# Mutating a nanobody against an SHSP domain-containing protein

The target was an SHSP domain-containing protein from Planctomycetia.

Target sequence: MNALLPHPFARQLDQFFDTLGGLSPQGLSRVARAAVPAVNVWQDTANVYVEAEVPGVPADSIEVSYENGTLTIEATIPEQVKEIKNATFLHRERVSGAVTRSLTINENIDRDQITAESHNGVLLVRLPKHTAAQPRKIAVAPAR

Starting nanobody, numbered sequentially along the chain: EVQLVESGGGLVQAGGSLRLSCVASGIPFDRHSQAWYRQPPGNERDWVATIGRKKTHYADSVKGRFTVSRDNAKNTLYLQMNSLEPEDTATYYCWDVRNQIWGQGTLVTVSS

Folding the sequences together gives this model.
Amino acid sequence: MNALLPHPFARQLDQFFDTLGGLSPQGLSRVARAAVPAVNVWQDTANVYVEAEVPGVPADSIEVSYENGTLTIEATIPEQVKEIKNATFLHRERVSGAVTRSLTINENIDRDQITAESHNGVLLVRLPKHTAAQPRKIAVAPAR
Amino acid sequence: EVQLVESGGGLVQAGGSLRLSCVASGIPFDRHSQAWYRQPPGNERDWVATIGRKKTHYADSVKGRFTVSRDNAKNTLYLQMNSLEPEDTATYYCWDVRNQIWGQGTLVTVSS
């Protein structure tokens, strides 16, 4: 392992030590996967959008669920080709297997209308807000 | 409290079979993905198999020899391991994808 180059050495060590501070298997997996899958979250008046990077993952290997205000994206990243005879890894950062990302959505979501599509290694989930969250006129009732 | 407990590990001769179990408490398995991982001695933890709602997935090194399954009534995940080789020696871990929780691991030793 020759990842310890003199000039960038201090920054790599700091990141490495921060990750090792979590000695659980989950902490070690976080170092190896570097926040996989990476996501962006944004919204407009009608929807919340979640975009996730899932390069090389077929659509049927992605599961999206929404429960109790939490969106969960599960993906199974295909294993790198290991059937090449006489090959060994010299460096191994790309994750294979099960990865997950969970996000709490602080809006009322119409869960029956959620859509998800994957194109060119990017998953886009559209979470429509409930009708009550969209702009509308509110009737003013007389005072009691 | 959510807990995953693996069992079924042990010593087995090459060519033999072994069935691992992972029992969950505090959550149901039946609507979410679970996975098996393994950590060979002195090596990094490697993915073995995933069972989701729609499909199962296997690492190439175990495809055709290992079968992942789930018994929703018993809230138990299984890994049937056939045609075991010394290279399959590892601590095997159950992983619940939704809750991101690992089990404690069960050691499998395959002797030549």
């Amino acid at each position: 392992m020759n990842a310890l180059l003199p000039h960038p050495f201090a920054r790599q060590l700091d990141q490495f030590f921060d990750t090792l501070g979590g000695l659980s298997p989950q902490g070690l997996s976080r170092v190896a996967r570097a926040a996989v899958p990476a996501v962006n979250v944004w919204q407009d008046t009608a929807n919340v959008y979640v975009e996730a990077e899932v390069p090389g993952v077929p659509a049927d290997s992605i599961e999206v669920s929404y429960e109790n205000g939490t969106l969960t994206i599960e993906a199974t990243i295909p294993e790198q080709v290991k059937e090449i005879k006489n090959a060994t890894f010299l460096h191994r950062e790309r994750v294979s297997g099960a990865v997950t990302r969970s996000l709490t959505i602080n809006e009322n979501i119409d869960r029956d209308q959620i859509t998800a599509e994957s194109h060119n290694g990017v998953l886009l989930v559209r979470l429509p807000k409930h009708t009550a969250a969209q702009p509308r006129k509110i009737a003013v009732a007389p005072a009691r | 409290e959510v807990q995953l407990v693996e069992s079924g590990g042990g010593l087995v001769q090459a060519g033999g079979s072994l069935r691992l179990s992972c029992v969950a408490s505090g959550i149901p398995f039946d609507r979410h993905s679970q996975a098996w991982y393994r950590q060979p001695p002195g090596n990094e933890r490697d993915w073995v198999a995933t069972i989701g709602r729609k499909k199962t997935h296997y690492a190439d090194s175990v495809k055709g020899r290992f079968t992942v399954s789930r018994d929703n009534a018993k809230n138990t995940l299984y890994l049937q391991m056939n045609s075991l080789e010394p290279e399959d020696t590892a601590t095997y871990y159950c992983w619940d994808v939704r809750n991101q929780i690992w089990g404690q691991g069960t050691l499998v030793t395959v002797s030549s």

Every structure and outcome here came from computational prediction, not measurement.

## Ser33Pro + Thr50Ser + Gln100Trp

In the starting nanobody, the first parent, Ser33 (CDR1) hydrogen-bonded to target Glu74, Thr50 (CDR2) grazed target Thr76 and Ala98, and Gln100 (CDR3) rested on target Thr100. Once all three were mutated, the predicted interaction was undermined. No reliable pose emerged, and no single mutation could be blamed.

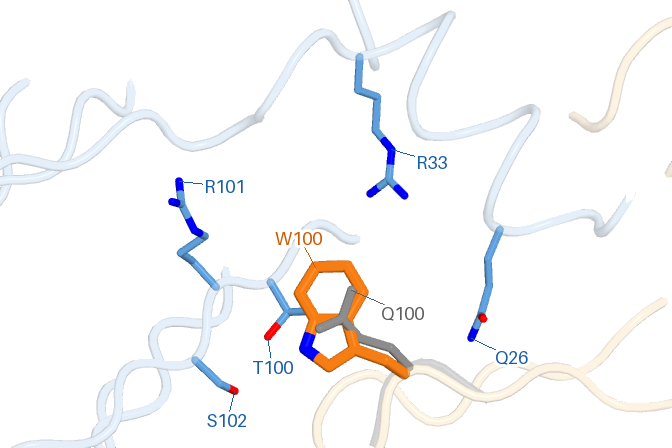
Gln100Trp overlaid on the parent's pose near target Thr100, Arg101 and Ser102, with the old side chain gray, the new one orange and target residues blue. Only one of the repeated predictions is pictured each time, with dashes for its possible hydrogen bonds; some don't hold up in repeat predictions, and the text doesn't count them.

## Ser33Glu

Binder Ser33 bonded to target Glu74 through both backbone and side chain. The glutamate mutant was predicted to associate less readily than the parent and could not be placed confidently. Replacing a hydroxyl with a negative charge probably turned attraction into repulsion.

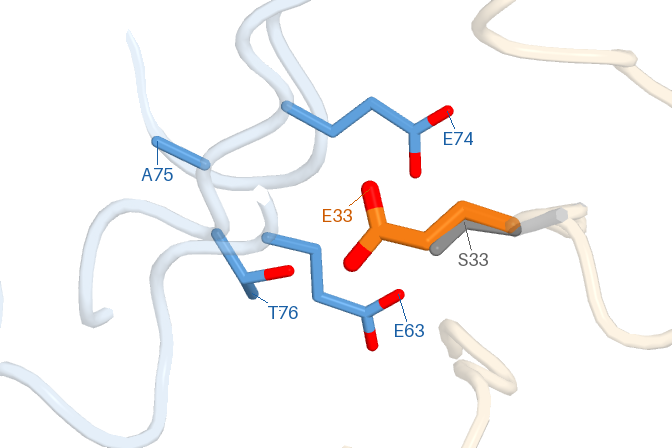
Ser33Glu overlaid on the parent's pose near target Glu63 and Glu74.

## His57Thr

His57 in CDR2 lay against target Ser61 and Thr76. For predicted binding, His57Thr was detrimental. The pose was uncertain, but threonine may have been too short to replace the ring.

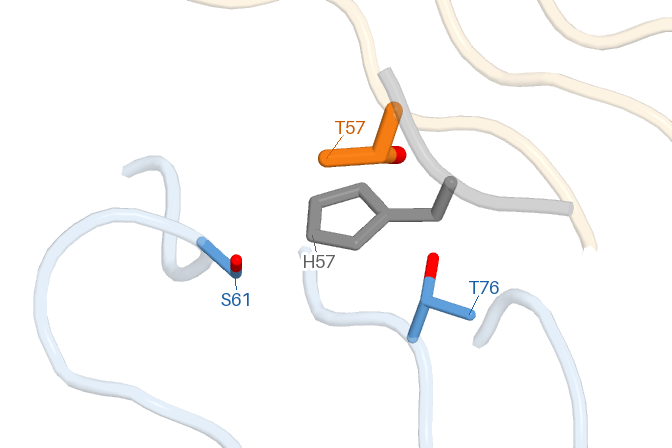
His57Thr with target Ser61 and Thr76.

## Thr50Ser

Binder Thr50 only just reached target Thr76 and Ala98. With serine there, expected affinity decreased, and no dependable pose was found. Losing a methyl group probably thinned an already marginal contact.

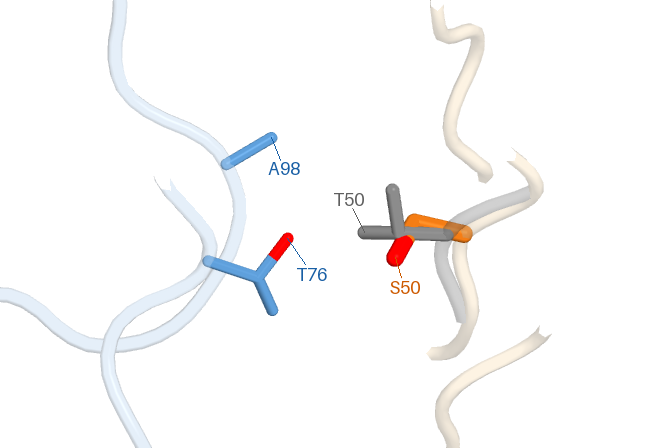
Thr50Ser overlaid on the parent's pose near target Thr76 and Ala98.

## Thr50Val

This mutation exchanged the same threonine's hydroxyl for a methyl group. The mutant won on predicted affinity by a wide margin and became the parent. Val50 packed against target Thr76 and Ala98, while binder Trp47 gained a hydrogen bond to target Ser96. The ranking of valine over threonine over serine suggested that this patch rewarded nonpolar surface.

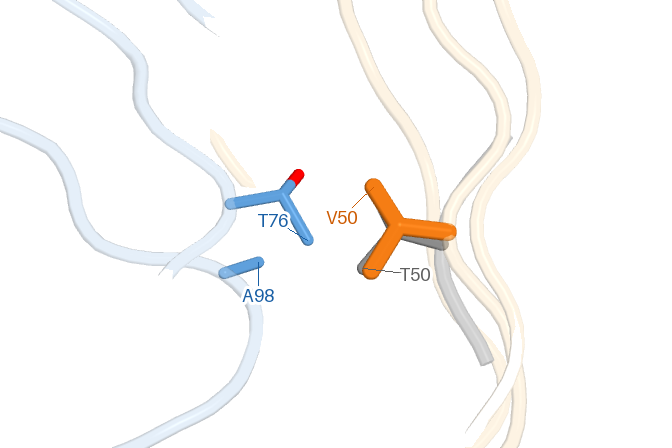
Thr50Val with target Thr76 and Ala98.

## Gly52Arg

Gly52 in CDR2 brushed target Glu63. Once arginine replaced it, the modelled interaction was severely undermined, leaving no trustworthy pose. Despite the nearby acid, a long, charged side chain may have been hard to accommodate.

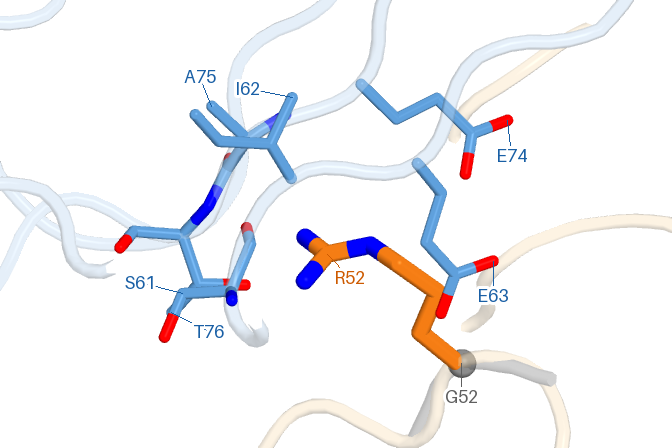
Gly52Arg overlaid on the parent's pose near target Glu63, Glu74 and Ala75.

## Ser33Gly

This mutation removed the binder's serine side chain that bonded to target Glu74. The mutant was predicted to associate far less readily than the parent, and its pose was unresolved. The missing hydroxyl was a likely cause, perhaps compounded by a floppier loop.

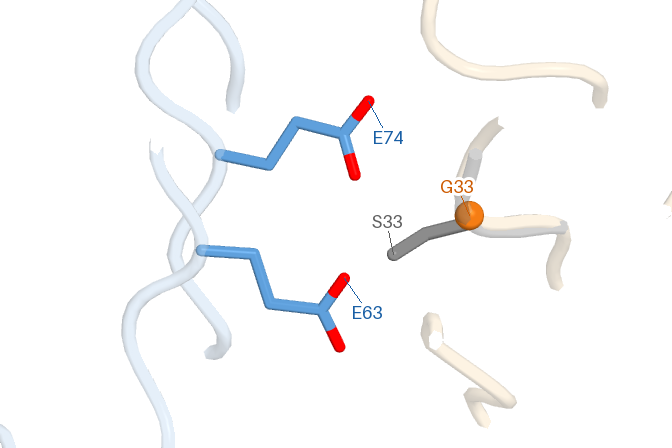
Ser33Gly overlaid on the parent's pose near target Glu63 and Glu74.

## Ser33Thr

Here the same serine, facing target Glu74, gained a methyl group. For predicted binding this was roughly neutral, and the parent kept serine. Thr33 retained the side-chain hydrogen bond but not the backbone one, while binder Trp95 gained packing on target Ala98. This supported the idea that the hydroxyl mattered.

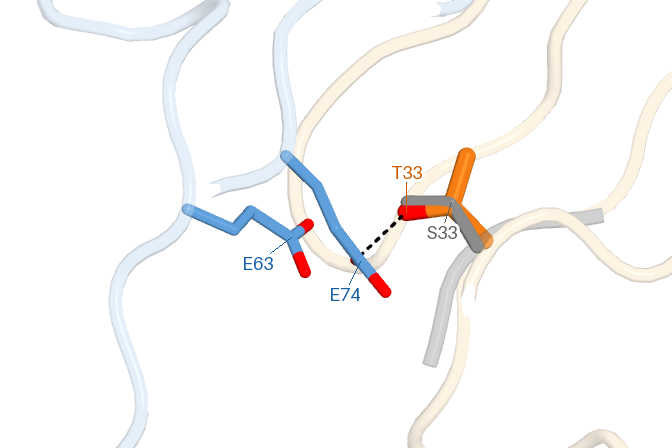
Ser33Thr with target Glu63 and Glu74.

## Arg98Gly

Arg98 in CDR3 formed a salt bridge with target Glu67. With glycine there, expected affinity increased, and the mutant became the parent. The pose shifted: Gly98 only skimmed the target, but binder His32 now packed against target Thr72 and Glu74 and hydrogen-bonded to the latter. Removing arginine may have let CDR1 settle closer, outweighing the lost salt bridge.

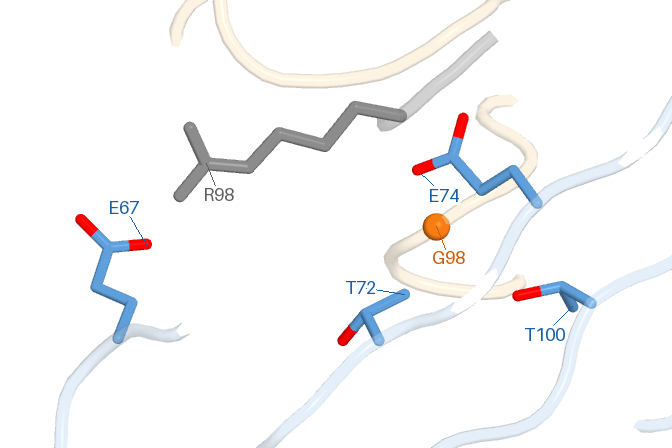
Arg98Gly with target Glu67, Thr72, Glu74 and Thr100.

## Val97Ser

Val97 in CDR3 sat against target Glu74, Ala98 and Thr100. Against the parent, the serine mutant lost heavily on predicted affinity and had no reliable pose. In this background, the smaller polar side chain apparently could not make up for valine's packing.

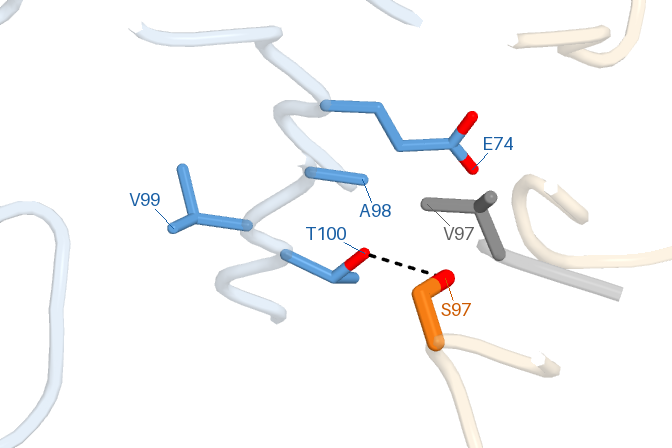
Val97Ser with target Glu74, Ala98 and Thr100.

## His32Leu

His32 in CDR1 touched target Thr72 and hydrogen-bonded to target Glu74. Once leucine replaced it, the predicted interaction was greatly weakened. Leu32 packed against both residues but lacked the hydrogen bond, and the pose shifted, rearranging framework contacts. Either change could have contributed in this parent.

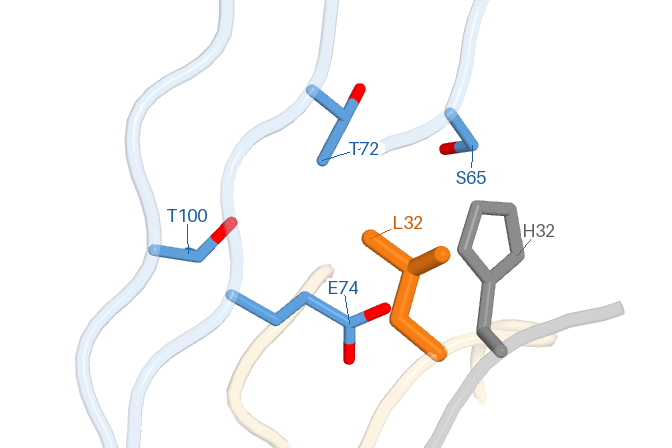
His32Leu with target Thr72 and Glu74.

## Ser33Pro

Binder Ser33, still bonded to target Glu74, was now changed to proline alone. The mutant was predicted to associate far less readily than the parent. It adopted a different pose, with Pro33 against target Trp42 and Tyr49. Having neither a hydroxyl nor a backbone NH, proline probably could not hold the original site.

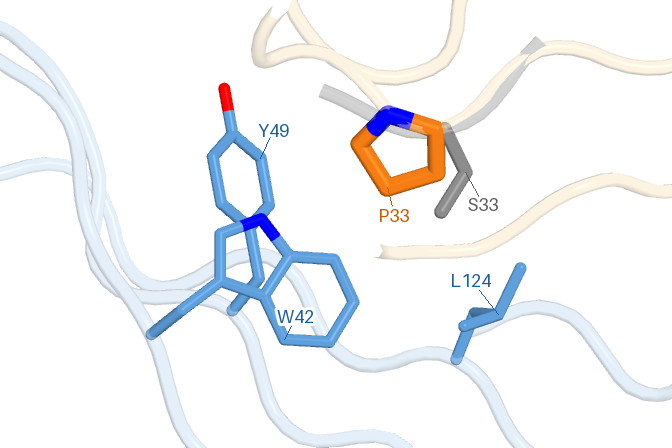
Ser33Pro near target Trp42 and Tyr49, with the parent overlaid on the mutant's pose.

## Ser33Asn + Gly52Pro + Trp95Leu

In the parent, Ser33 bonded to target Glu74, Gly52 grazed target Glu63, and Trp95 (CDR3) leaned on target Ala98. For predicted binding, the combination was strongly detrimental. In a shifted pose, Asn33 kept the backbone bond but lacked the side-chain one, Pro52 remained marginal, and Leu95 made no consistent contact. Both losses may have mattered, but their effects could not be separated.

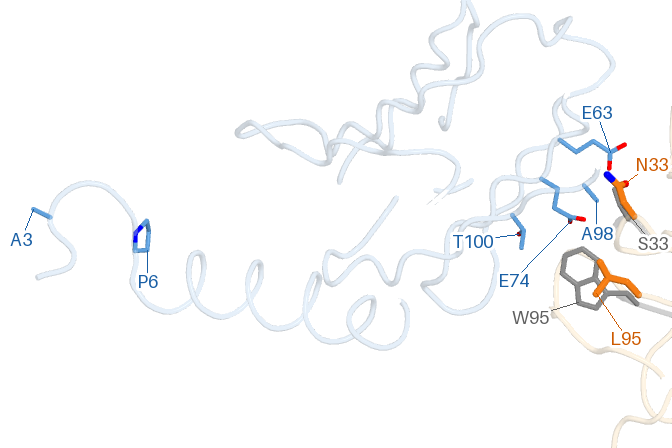
Ser33Asn and Trp95Leu with target Glu63, Glu74 and Ala98.

## Arg31Lys

Arg31 in CDR1 formed a salt bridge with target Glu67. With lysine there, expected affinity stayed about level, and the parent was retained. The bridge survived a shift in pose, suggesting that either positive side chain could serve.

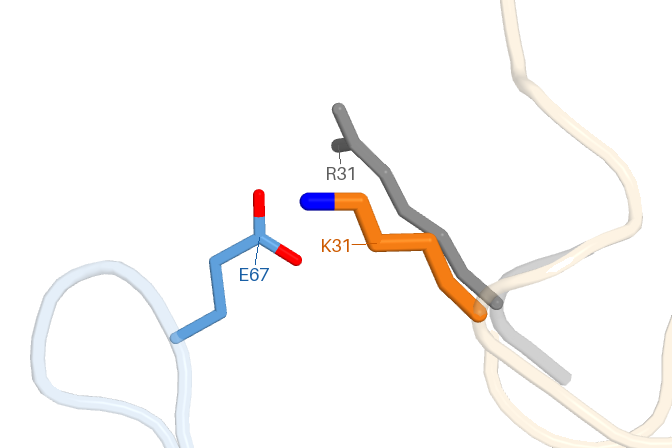
Arg31Lys with target Glu67.

## Val50Thr + Val97Pro + Gly98Arg

Binder Val50 contacted target Thr76 and Ala98, binder Val97 met target Glu74, Ala98 and Thr100, and binder Gly98 made only glancing contacts. Against the parent, the triple mutant lost on predicted affinity. In the shifted pose, Thr50 lacked packing on target Thr76, Pro97 traded target Glu74 for Val99, and Arg98 touched target Thr100 without regaining its salt bridge. Reversing two earlier gains plausibly hurt, though proline's own effect was not isolated.

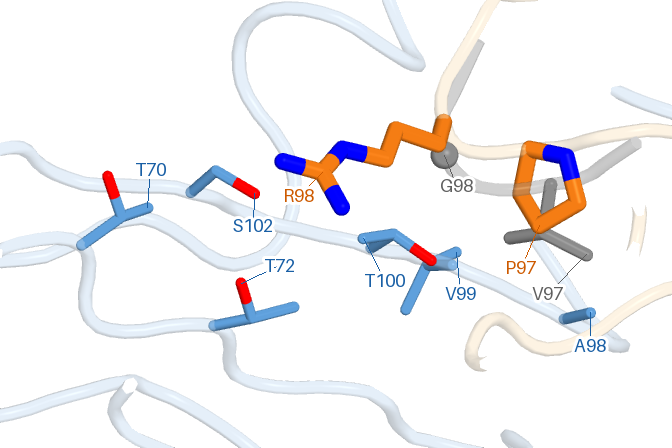
Val97Pro and Gly98Arg near target Ala98, Val99 and Thr100, with the parent overlaid on the mutant's pose.

## His32Leu + Gly52Met + Val97Ser

In the parent, His32 engaged target Thr72 and Glu74, Gly52 scarcely reached target Glu63, and Val97 lay on target Glu74, Ala98 and Thr100. Once all three were mutated, the predicted interaction was strengthened, and this mutant became the parent.

The pose shifted. Leu32 kept the packing, Met52 spread across target Glu63, Glu74 and Ala75, and Ser97 hydrogen-bonded to the backbone of target Ala98 and Thr100 and to the latter's side chain. The framework gained contacts with target Phe89, Arg92 and Ser96, although binder Arg31 and Arg53 lost salt bridges.

His32Leu and Val97Ser had each been very damaging alone. Methionine may have supported a pose that suited them, but it was never tried separately, so the credit belonged to the combination.

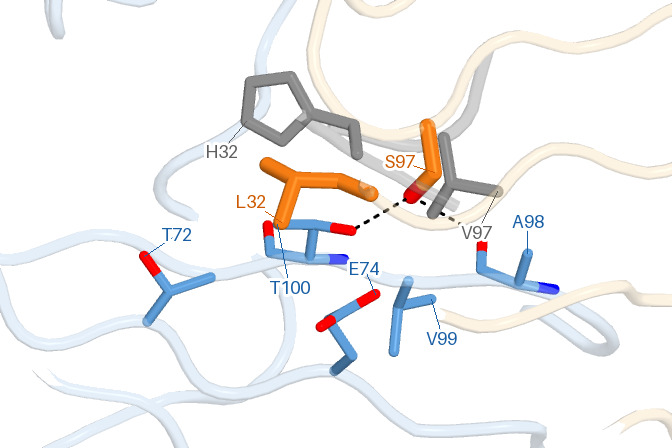
Val97Ser and His32Leu near target Thr72, Glu74, Ala98 and Thr100, with the parent overlaid on the mutant's pose.

## His32Leu + Thr50Val + Gly52Met + Val97Ser + Arg98Gly

The best design carried these five mutations. It had a confidently modelled interface and was predicted to bind far better than the starting nanobody.

Final sequence: EVQLVESGGGLVQAGGSLRLSCVASGIPFDRLSQAWYRQPPGNERDWVAVIMRKKTHYADSVKGRFTVSRDNAKNTLYLQMNSLEPEDTATYYCWDSGNQIWGQGTLVTVSS

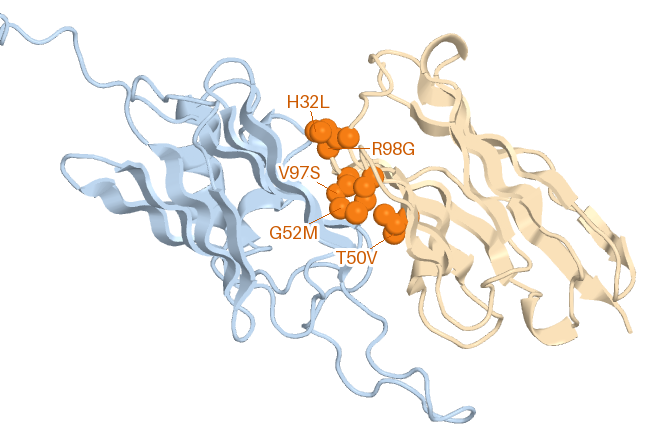
The final complex, with the target pale blue, the binder pale orange and the mutated side chains as orange spheres.

## What the predictions favored

The predictions favored a small hydroxyl side chain at binder position 33, facing target Glu74, and nonpolar valine at 50, against target Thr76 and Ala98. In the binder, histidine was also preferred to threonine at 57 and glycine to arginine at 98, while Leu32, Met52 and Ser97 worked as a set, combining packing with hydrogen bonds to a target strand. Framework Tyr37, Asp46 and Trp47 contacted the target in both the starting and final models but were never varied.

The predictions argued against glutamate, glycine or proline at binder position 33, serine or threonine at 50, arginine at 52, and introducing Leu32 or Ser97 alone.